Student: The target is a bacterial HicA family toxin from a type II toxin-antitoxin system: MPTFGAINRRDLIYYLKQLGFEGPYSGKRHQFMIKDELRLIIPNPHEGDISKSLLSKILRQAQVSKDDWEAL

The starting nanobody, numbered sequentially rather than by an antibody scheme, is: EVQLVESGGGLVQPGGSLRLSCAASRFTFSFFLMHWVRQAPGKGLEWVSEIRPKRGSTTYPDSVKGRFTISRDNAKNTLYLQMNSLRPEDTAVYYCAAMPPENDERYVVVYKYRGQGTLVTVSS

Co-folded model of the target and the binder:
Amino acid sequence: MPTFGAINRRDLIYYLKQLGFEGPYSGKRHQFMIKDELRLIIPNPHEGDISKSLLSKILRQAQVSKDDWEAL
Amino acid sequence: EVQLVESGGGLVQPGGSLRLSCAASRFTFSFFLMHWVRQAPGKGLEWVSEIRPKRGSTTYPDSVKGRFTISRDNAKNTLYLQMNSLRPEDTAVYYCAAMPPENDERYVVVYKYRGQGTLVTVSS
């Protein structure tokens, strides 16, 4: 189960696939995933994990509730 | 108010070719990042190709790389998908879709415009 906190890029992609996102795909500048009308850009962190605040922003923009995330 | 209209779909034999067109109207076509996406019966949307704004670079997933070519003619407000070496698994409704380019503050972007689709059937 993912915690609602900092997450590495590999785990983020893993859980997004469980949410029905397809990918990752390689775009020109970023990798991304697609579900329905949503295109989700996979962050390219300079160092370390994707922060809790960034994860929260991504999940909010993707309309993924905290409950849905934590039930994975 | 329809902003994108796909055409050029049809029935084709395996190994054949088709060229899809997508006519854009009522927005500044050249500023938008364009996708082709497809949906096979009972499946979700699958990304097929991307062309960045203006005459930007193109990218493809491995499933179609080398067989499909996306292009745009900004003077004619038209997007194209050249599909070669078609396979039965390419059978789907094909959609063109427009979105604004990425920026540092938006990690999730919704397709702002999407057409109604054109059916491509690859069968003997």

Tutor: Every structure and binding outcome here comes from computation rather than experiment.

Student: Does mutating the nanobody with Leu33Glu and Glu102Gly improve, impair or maintain binding?

Tutor: It likely impairs binding, and no reliable complex is predicted. Binder Leu33 in CDR1 has no steady target contact, but Glu102 in CDR3 forms a salt bridge with target Arg39 and rests against Ile41. Glycine removes that side chain, a plausible cost, although the two mutations cannot be judged separately. The start remains the incumbent, the best design so far.

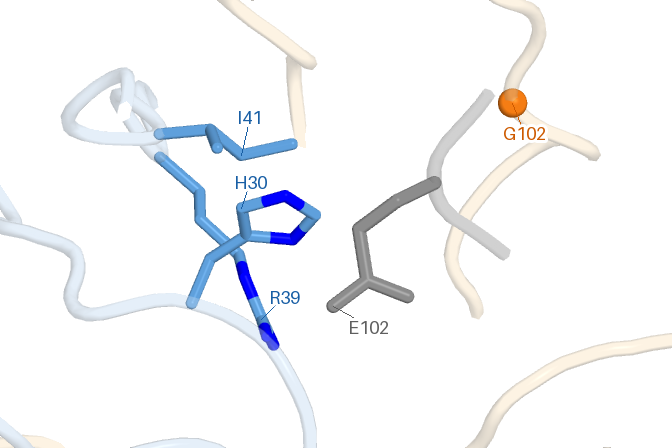
Glu102Gly near target His30, Arg39 and Ile41, with the old side chain gray, the new residue orange and the target's residues blue. In every panel, a dashed line is a polar contact in that particular model; some don't hold up in repeat predictions, and the text doesn't count them.

Student: Up, down or flat: binding after Tyr111Arg?

Tutor: Down, by prediction. Binder Tyr111 in CDR3 lies against target Glu37, and their backbones share a hydrogen bond. Arginine offers a complementary charge, yet the variant finds no convincing placement, suggesting that the ring is more useful here.

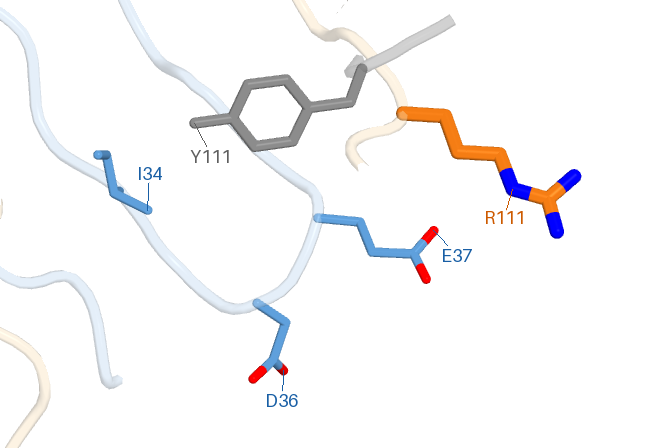
Tyr111Arg near target Ile34, Asp36 and Glu37.

Student: What do Arg52Glu and Arg55Ser together do to the interaction?

Tutor: They tighten it greatly in the model, and this variant becomes the incumbent. In CDR2, binder Arg52 touches target Lys28 and sits near the equally positive Arg29. Glu52 instead hydrogen-bonds to the Lys28 backbone, while Ser55 meets Lys28 where Arg55 had no steady partner. Binder Thr59 also gains contacts with target Ser26 and Phe32. Relief of charge repulsion is a reasonable explanation, with the credit belonging to the pair.

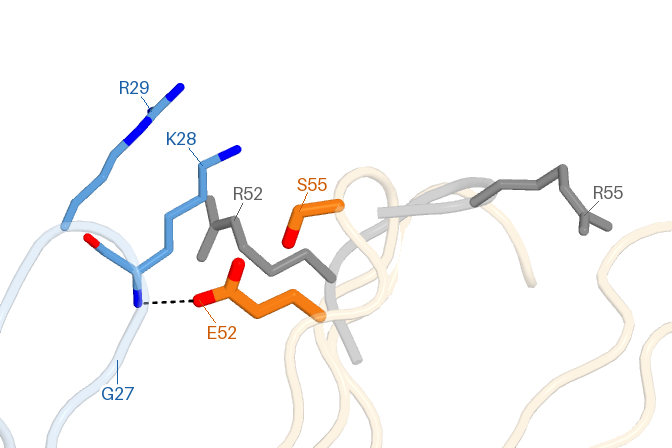
Arg52Glu and Arg55Ser beside target Gly27, Lys28 and Arg29.

Student: Might adding Tyr111Lys be expected to make binding poorer?

Tutor: Yes, much poorer binding is expected. Lysine still touches target Glu37, but binder Arg114 loses its salt bridge to that residue, and binder Glu105 loses a backbone hydrogen bond to target Gln61. Again, a flexible positive side chain seems a poor substitute for the ring.

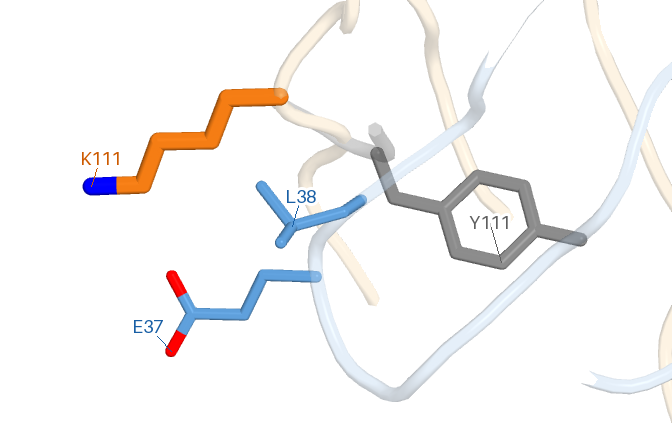
Tyr111Lys near target Glu37 and Leu38, with the old binder laid onto the new pose.

Student: Estimate the effect of Val108Tyr with Val109Tyr.

Tutor: They likely impair binding severely, leaving no dependable pose. Binder Val108 in CDR3 nestles among target Leu38, Leu40, Gln61 and Ala62, while binder Val109 pairs backbones with target Arg39. Tyrosine may be too large for the space around 108, but this variant alone cannot assign blame.

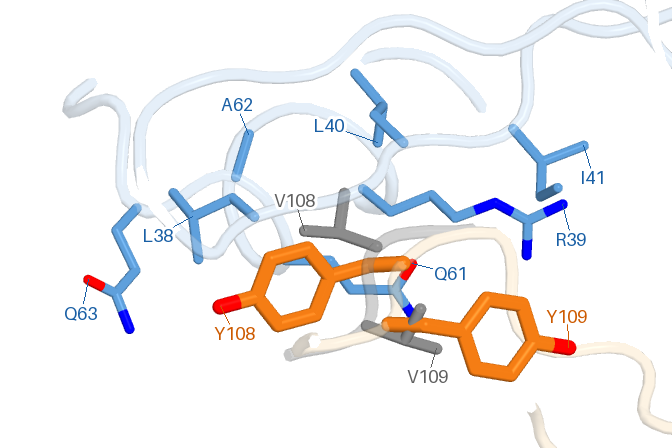
Val108Tyr and Val109Tyr with target Leu38 through Ile41 and Gln61 through Gln63.

Student: Is binding up, down or flat after Glu50Arg and Arg106Trp?

Tutor: Far down, by prediction, with no trustworthy complex. Binder Glu50 in CDR2 touches target Phe32 and forms a salt bridge with Arg39, whereas binder Arg106 in CDR3 only grazes target Ile41 and Gln61. Reversing the charge at 50 probably turns attraction into repulsion, though the tryptophan may contribute.

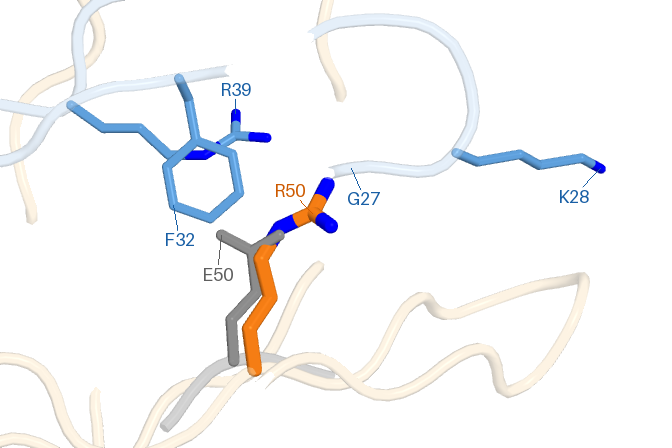
Glu50Arg near target Gly27, Lys28, Phe32 and Arg39.

Student: Say what Met99Trp does to the interaction.

Tutor: It loosens the modelled interaction. Either side chain at this CDR3 position lies against target Arg39. The binder gains contacts around target Asp36 and Glu37 but loses the salt bridge from its Arg114 to Glu37. The larger ring may shift the fit, though these mixed changes give no clear cause.

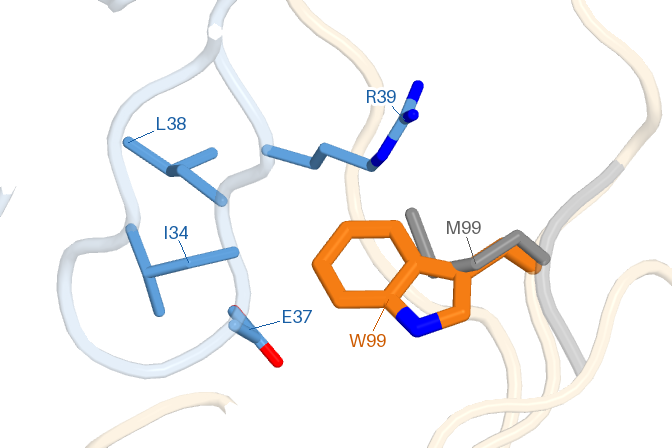
Met99Trp near target Ile34, Glu37, Leu38 and Arg39.

Student: Might the Arg106Ser variant bind more poorly?

Tutor: Yes, poorer binding is expected. Serine, like arginine, only brushes target Ile41 and Gln61, so local contacts do not explain it. The losses appear in CDR2, where binder Glu52 and Thr59 give up hydrogen bonds to the backbone of target Lys28 and Ser26.

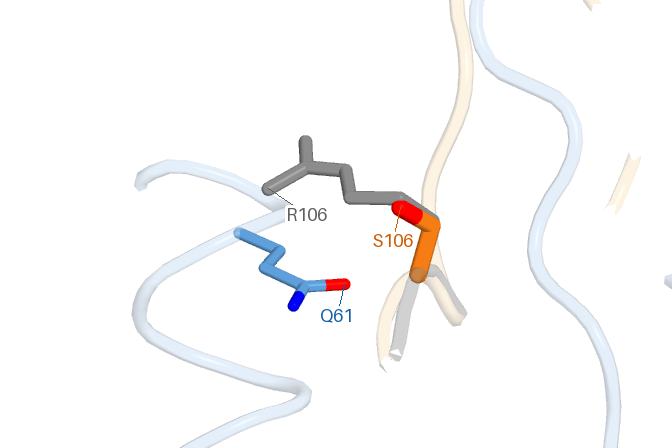
Arg106Ser beside target Gln61.

Student: Would Val109Asp with Tyr111Lys improve, impair or maintain binding?

Tutor: The pair likely impairs it badly, and no credible pose emerges. Binder Val109 hydrogen-bonds to the target strand at Arg39, and aspartate generally suits such backbone pairing poorly. However, Tyr111Lys, next to target Glu37, is already very damaging alone, so the aspartate's share is unknown.

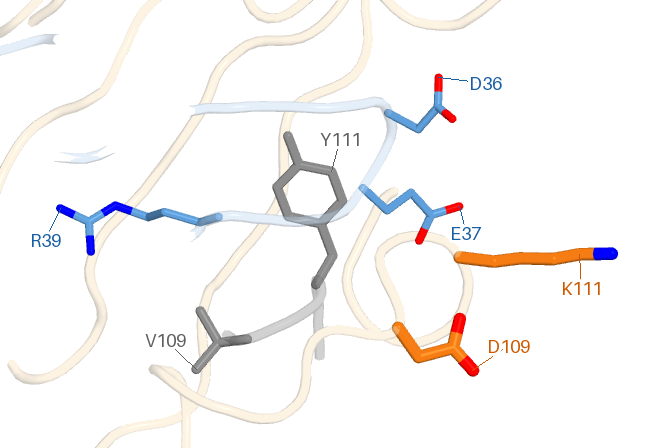
Val109Asp and Tyr111Lys near target Asp36, Glu37 and Arg39, with the variant laid onto the earlier design's pose.

Student: Up, down or flat after Val110Lys?

Tutor: Predicted binding goes up, and Lys110 joins Glu52 and Ser55 in the incumbent. Both valine and lysine at this CDR3 position touch target Leu38, while the backbone hydrogen bond of binder Glu105 moves from target Gln61 to Lys57. A positive charge near target Glu37 may help, but no new salt bridge appears in this variant.

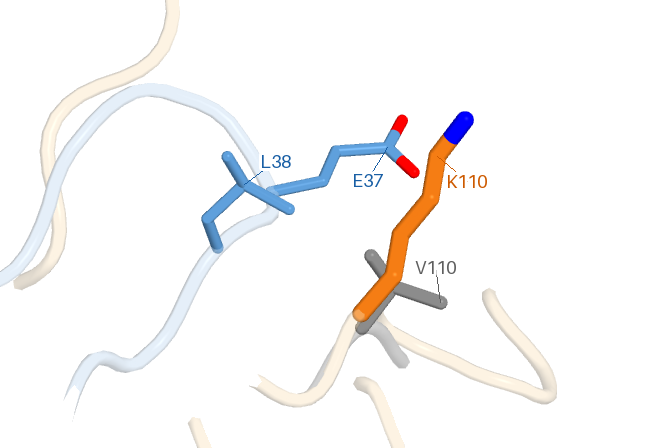
Val110Lys beside target Glu37 and Leu38.

Student: What does Tyr107Leu do to the interaction?

Tutor: Nothing notable; the predicted interaction holds, and the incumbent stays. Binder Tyr107 in CDR3 lies across target Ile41, Pro43 and the helix residues Leu54, Lys57 and Ile58. Leucine lets go of Pro43 and Lys57 but keeps the rest, including backbone hydrogen bonds to target Ile41 and Gln61, which may be enough.

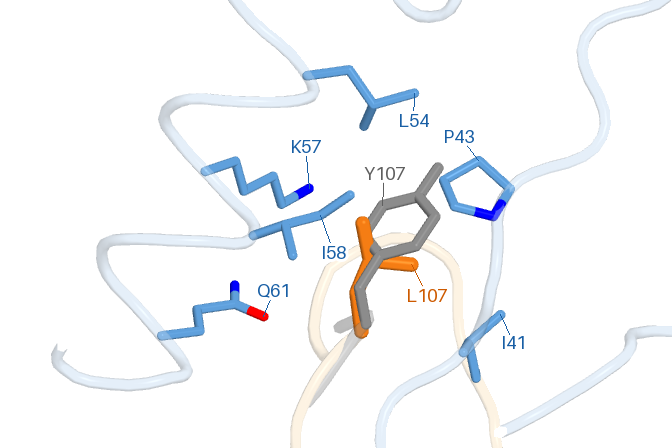
Tyr107Leu among target Ile41, Pro43, Leu54, Lys57, Ile58 and Gln61.

Student: Should we expect poorer binding from Lys110Arg?

Tutor: No; predicted binding is similar. Arginine keeps the positive charge and the contact with target Leu38, and adds a hydrogen bond to target Gln63. That brings no clear advantage, so lysine stays.

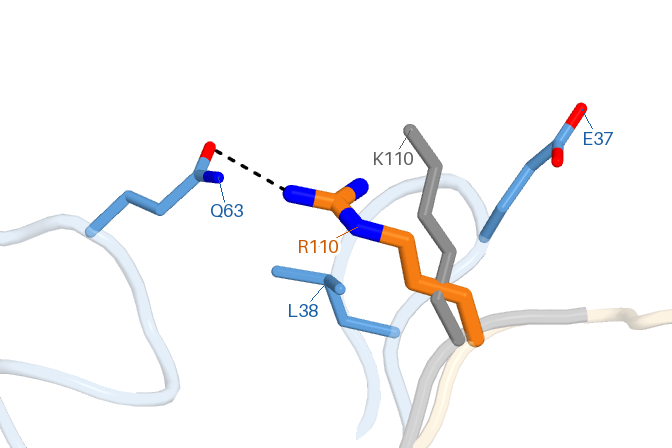
Lys110Arg near target Glu37, Leu38 and Gln63.

Student: Estimate whether Tyr107Trp improves, impairs or maintains binding.

Tutor: It likely maintains binding. Tryptophan touches the same target residues as tyrosine and makes the same backbone bonds. The larger ring apparently fits without finding anything more to grip, and the incumbent keeps tyrosine.

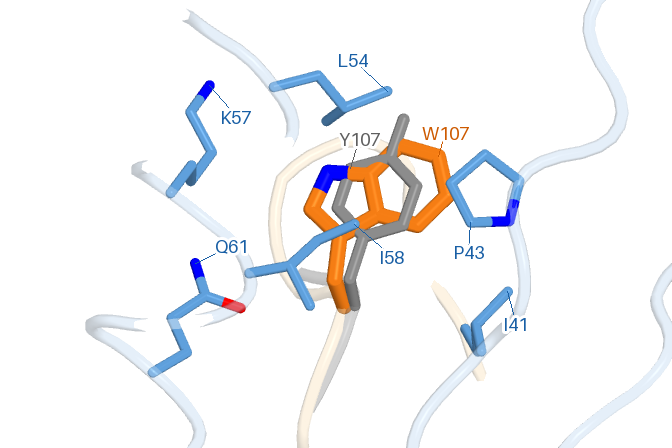
Tyr107Trp among target Ile41, Pro43, Leu54, Lys57, Ile58 and Gln61.

Student: Up, down or flat with Glu50Lys and Tyr111Trp?

Tutor: Sharply down in the prediction. Binder Trp111 preserves tyrosine's contacts with target Glu37, but Lys50 replaces the salt bridge to target Arg39 with two positive charges close together. Binder Glu102 also loses a hydrogen bond to target His30. Charge reversal is the likelier culprit, echoing the variant with Glu50Arg, though neither isolates it.

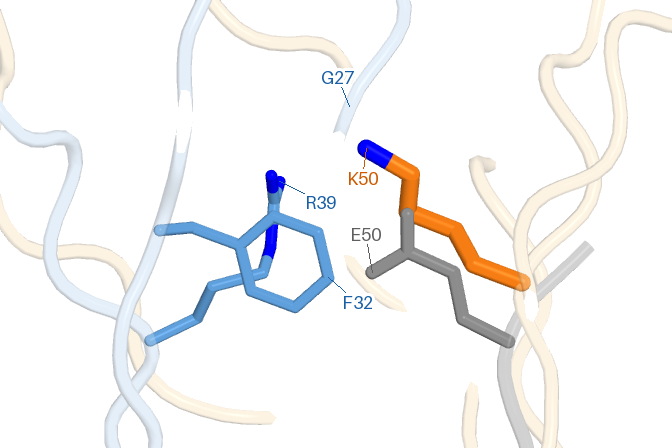
Glu50Lys near target Gly27, Phe32 and Arg39.

Student: Say what Thr59Leu does to the interaction.

Tutor: It is predicted to loosen it. Binder Thr59 rests on target Phe32; leucine keeps that contact and adds one with target Ser26. The contacts do not account for the decline, although a small polar side chain may suit the edge of this target loop better.

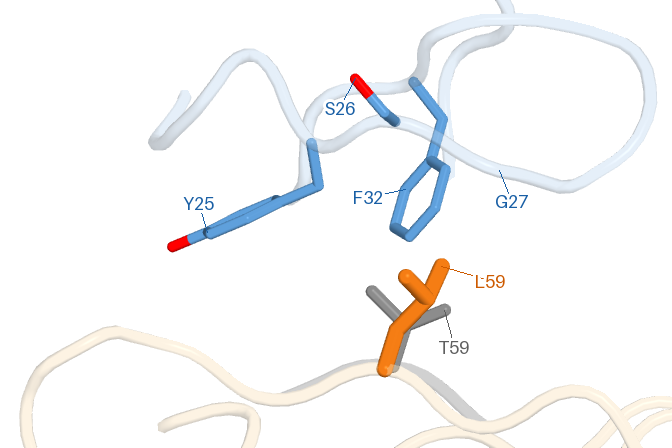
Thr59Leu near target Tyr25, Ser26, Gly27 and Phe32.

Student: Might Tyr107Gln bind the target more poorly?

Tutor: No; similar binding is expected, and the incumbent stands. Glutamine's packing shrinks to target Leu54 and Ile58, yet the backbone bonds to target Ile41 and Gln61 persist. With leucine and tryptophan also tolerated, the backbone at 107 seems to matter more than the particular side chain.

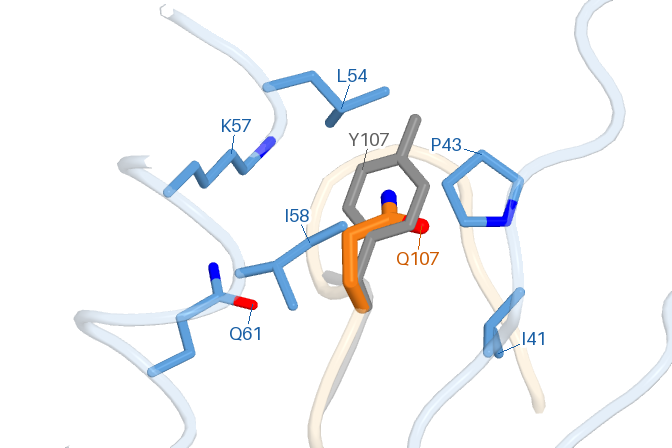
Tyr107Gln among target Ile41, Pro43, Leu54, Lys57, Ile58 and Gln61.

Student: What is your estimate for His35Tyr?

Tutor: It likely impairs binding greatly. Binder His35 in CDR1 lightly touches target Ile34 and Arg39. Tyrosine makes no lasting target contact, and binder Glu102 stops packing against Arg39. The extra bulk may disturb how neighboring binder residues surround that arginine.

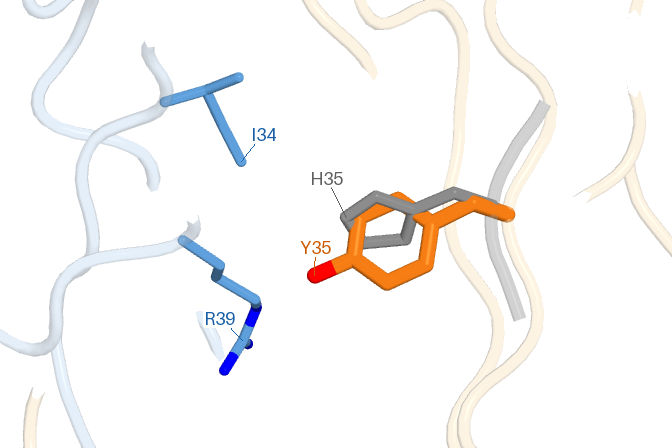
His35Tyr near target Ile34 and Arg39.

Student: Up, down or flat: binding after Val109Tyr alone?

Tutor: Up, by prediction, making this variant the incumbent. Binder Tyr109 retains the backbone bond with target Arg39 and now reaches target Ile41, although binder Glu102 loses its packing against Arg39. Covering the hydrophobic isoleucine plausibly supplies the gain. This also points to Val108Tyr as the trouble in the earlier double tyrosine variant, though that one lacked Lys110.

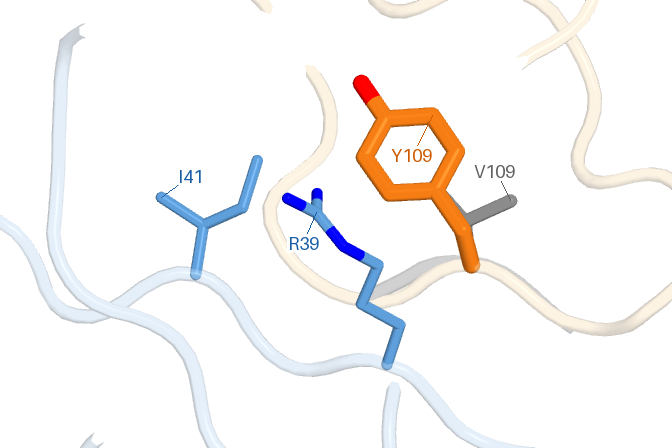
Val109Tyr beside target Arg39 and Ile41.

Student: What do His35Trp and Thr59Trp do to the interaction?

Tutor: They loosen it greatly in the model. Binder Trp35 presses on target Glu37 and Arg39, where histidine made little contact. Binder Trp59 keeps target Tyr25 but loses Phe32, and binder Ser55 parts from target Lys28. Neither mutation is isolated, but crowding would fit the earlier results with larger residues at both positions.

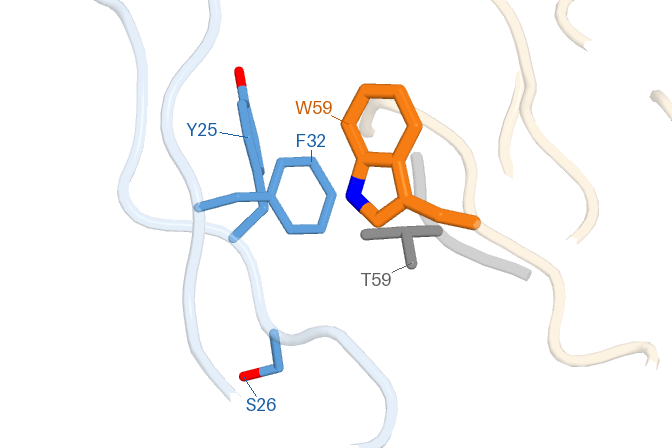
Thr59Trp near target Tyr25, Ser26 and Phe32.

Student: Which variant ranks best overall?

Tutor: The one carrying Arg52Glu, Arg55Ser, Val109Tyr and Val110Lys. It has a confidently modelled interface and is predicted to bind far better than the start.

Its sequence is: EVQLVESGGGLVQPGGSLRLSCAASRFTFSFFLMHWVRQAPGKGLEWVSEIEPKSGSTTYPDSVKGRFTISRDNAKNTLYLQMNSLRPEDTAVYYCAAMPPENDERYVYKYKYRGQGTLVTVSS

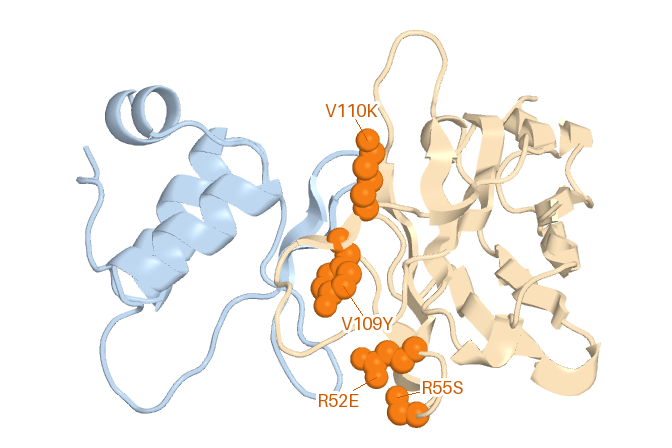
The final complex, with the target pale blue, the binder pale orange and the side chains that differ from the start as orange spheres.

Student: So what does this target want from a binder?

Tutor: The predictions favor a CDR3 that runs alongside the target's strand, with binder positions 107, 109 and 111 pairing backbones with target Ile41, Arg39 and Glu37. Along that stretch they favor a compact valine at 108, tyrosine at 109, lysine or arginine at 110 and tyrosine at 111, while 107 accepts varied side chains.

They also favor complementary charge: binder Glu50 and Glu102 around target Arg39, binder Arg114 opposite target Glu37, and the binder's Glu52 and Ser55 pair in place of arginines beside target Lys28 and Arg29. Binder Trp47, in the framework and never varied here, covers target Tyr25, Phe32 and Ile34.

The predictions argue against bulkier residues at binder positions 35, 59 and 99, serine at 106 and positive charge at 111. On the weaker evidence of paired mutations, they also discourage positive charge at 50, a large ring at 108 and removal of the glutamate at 102.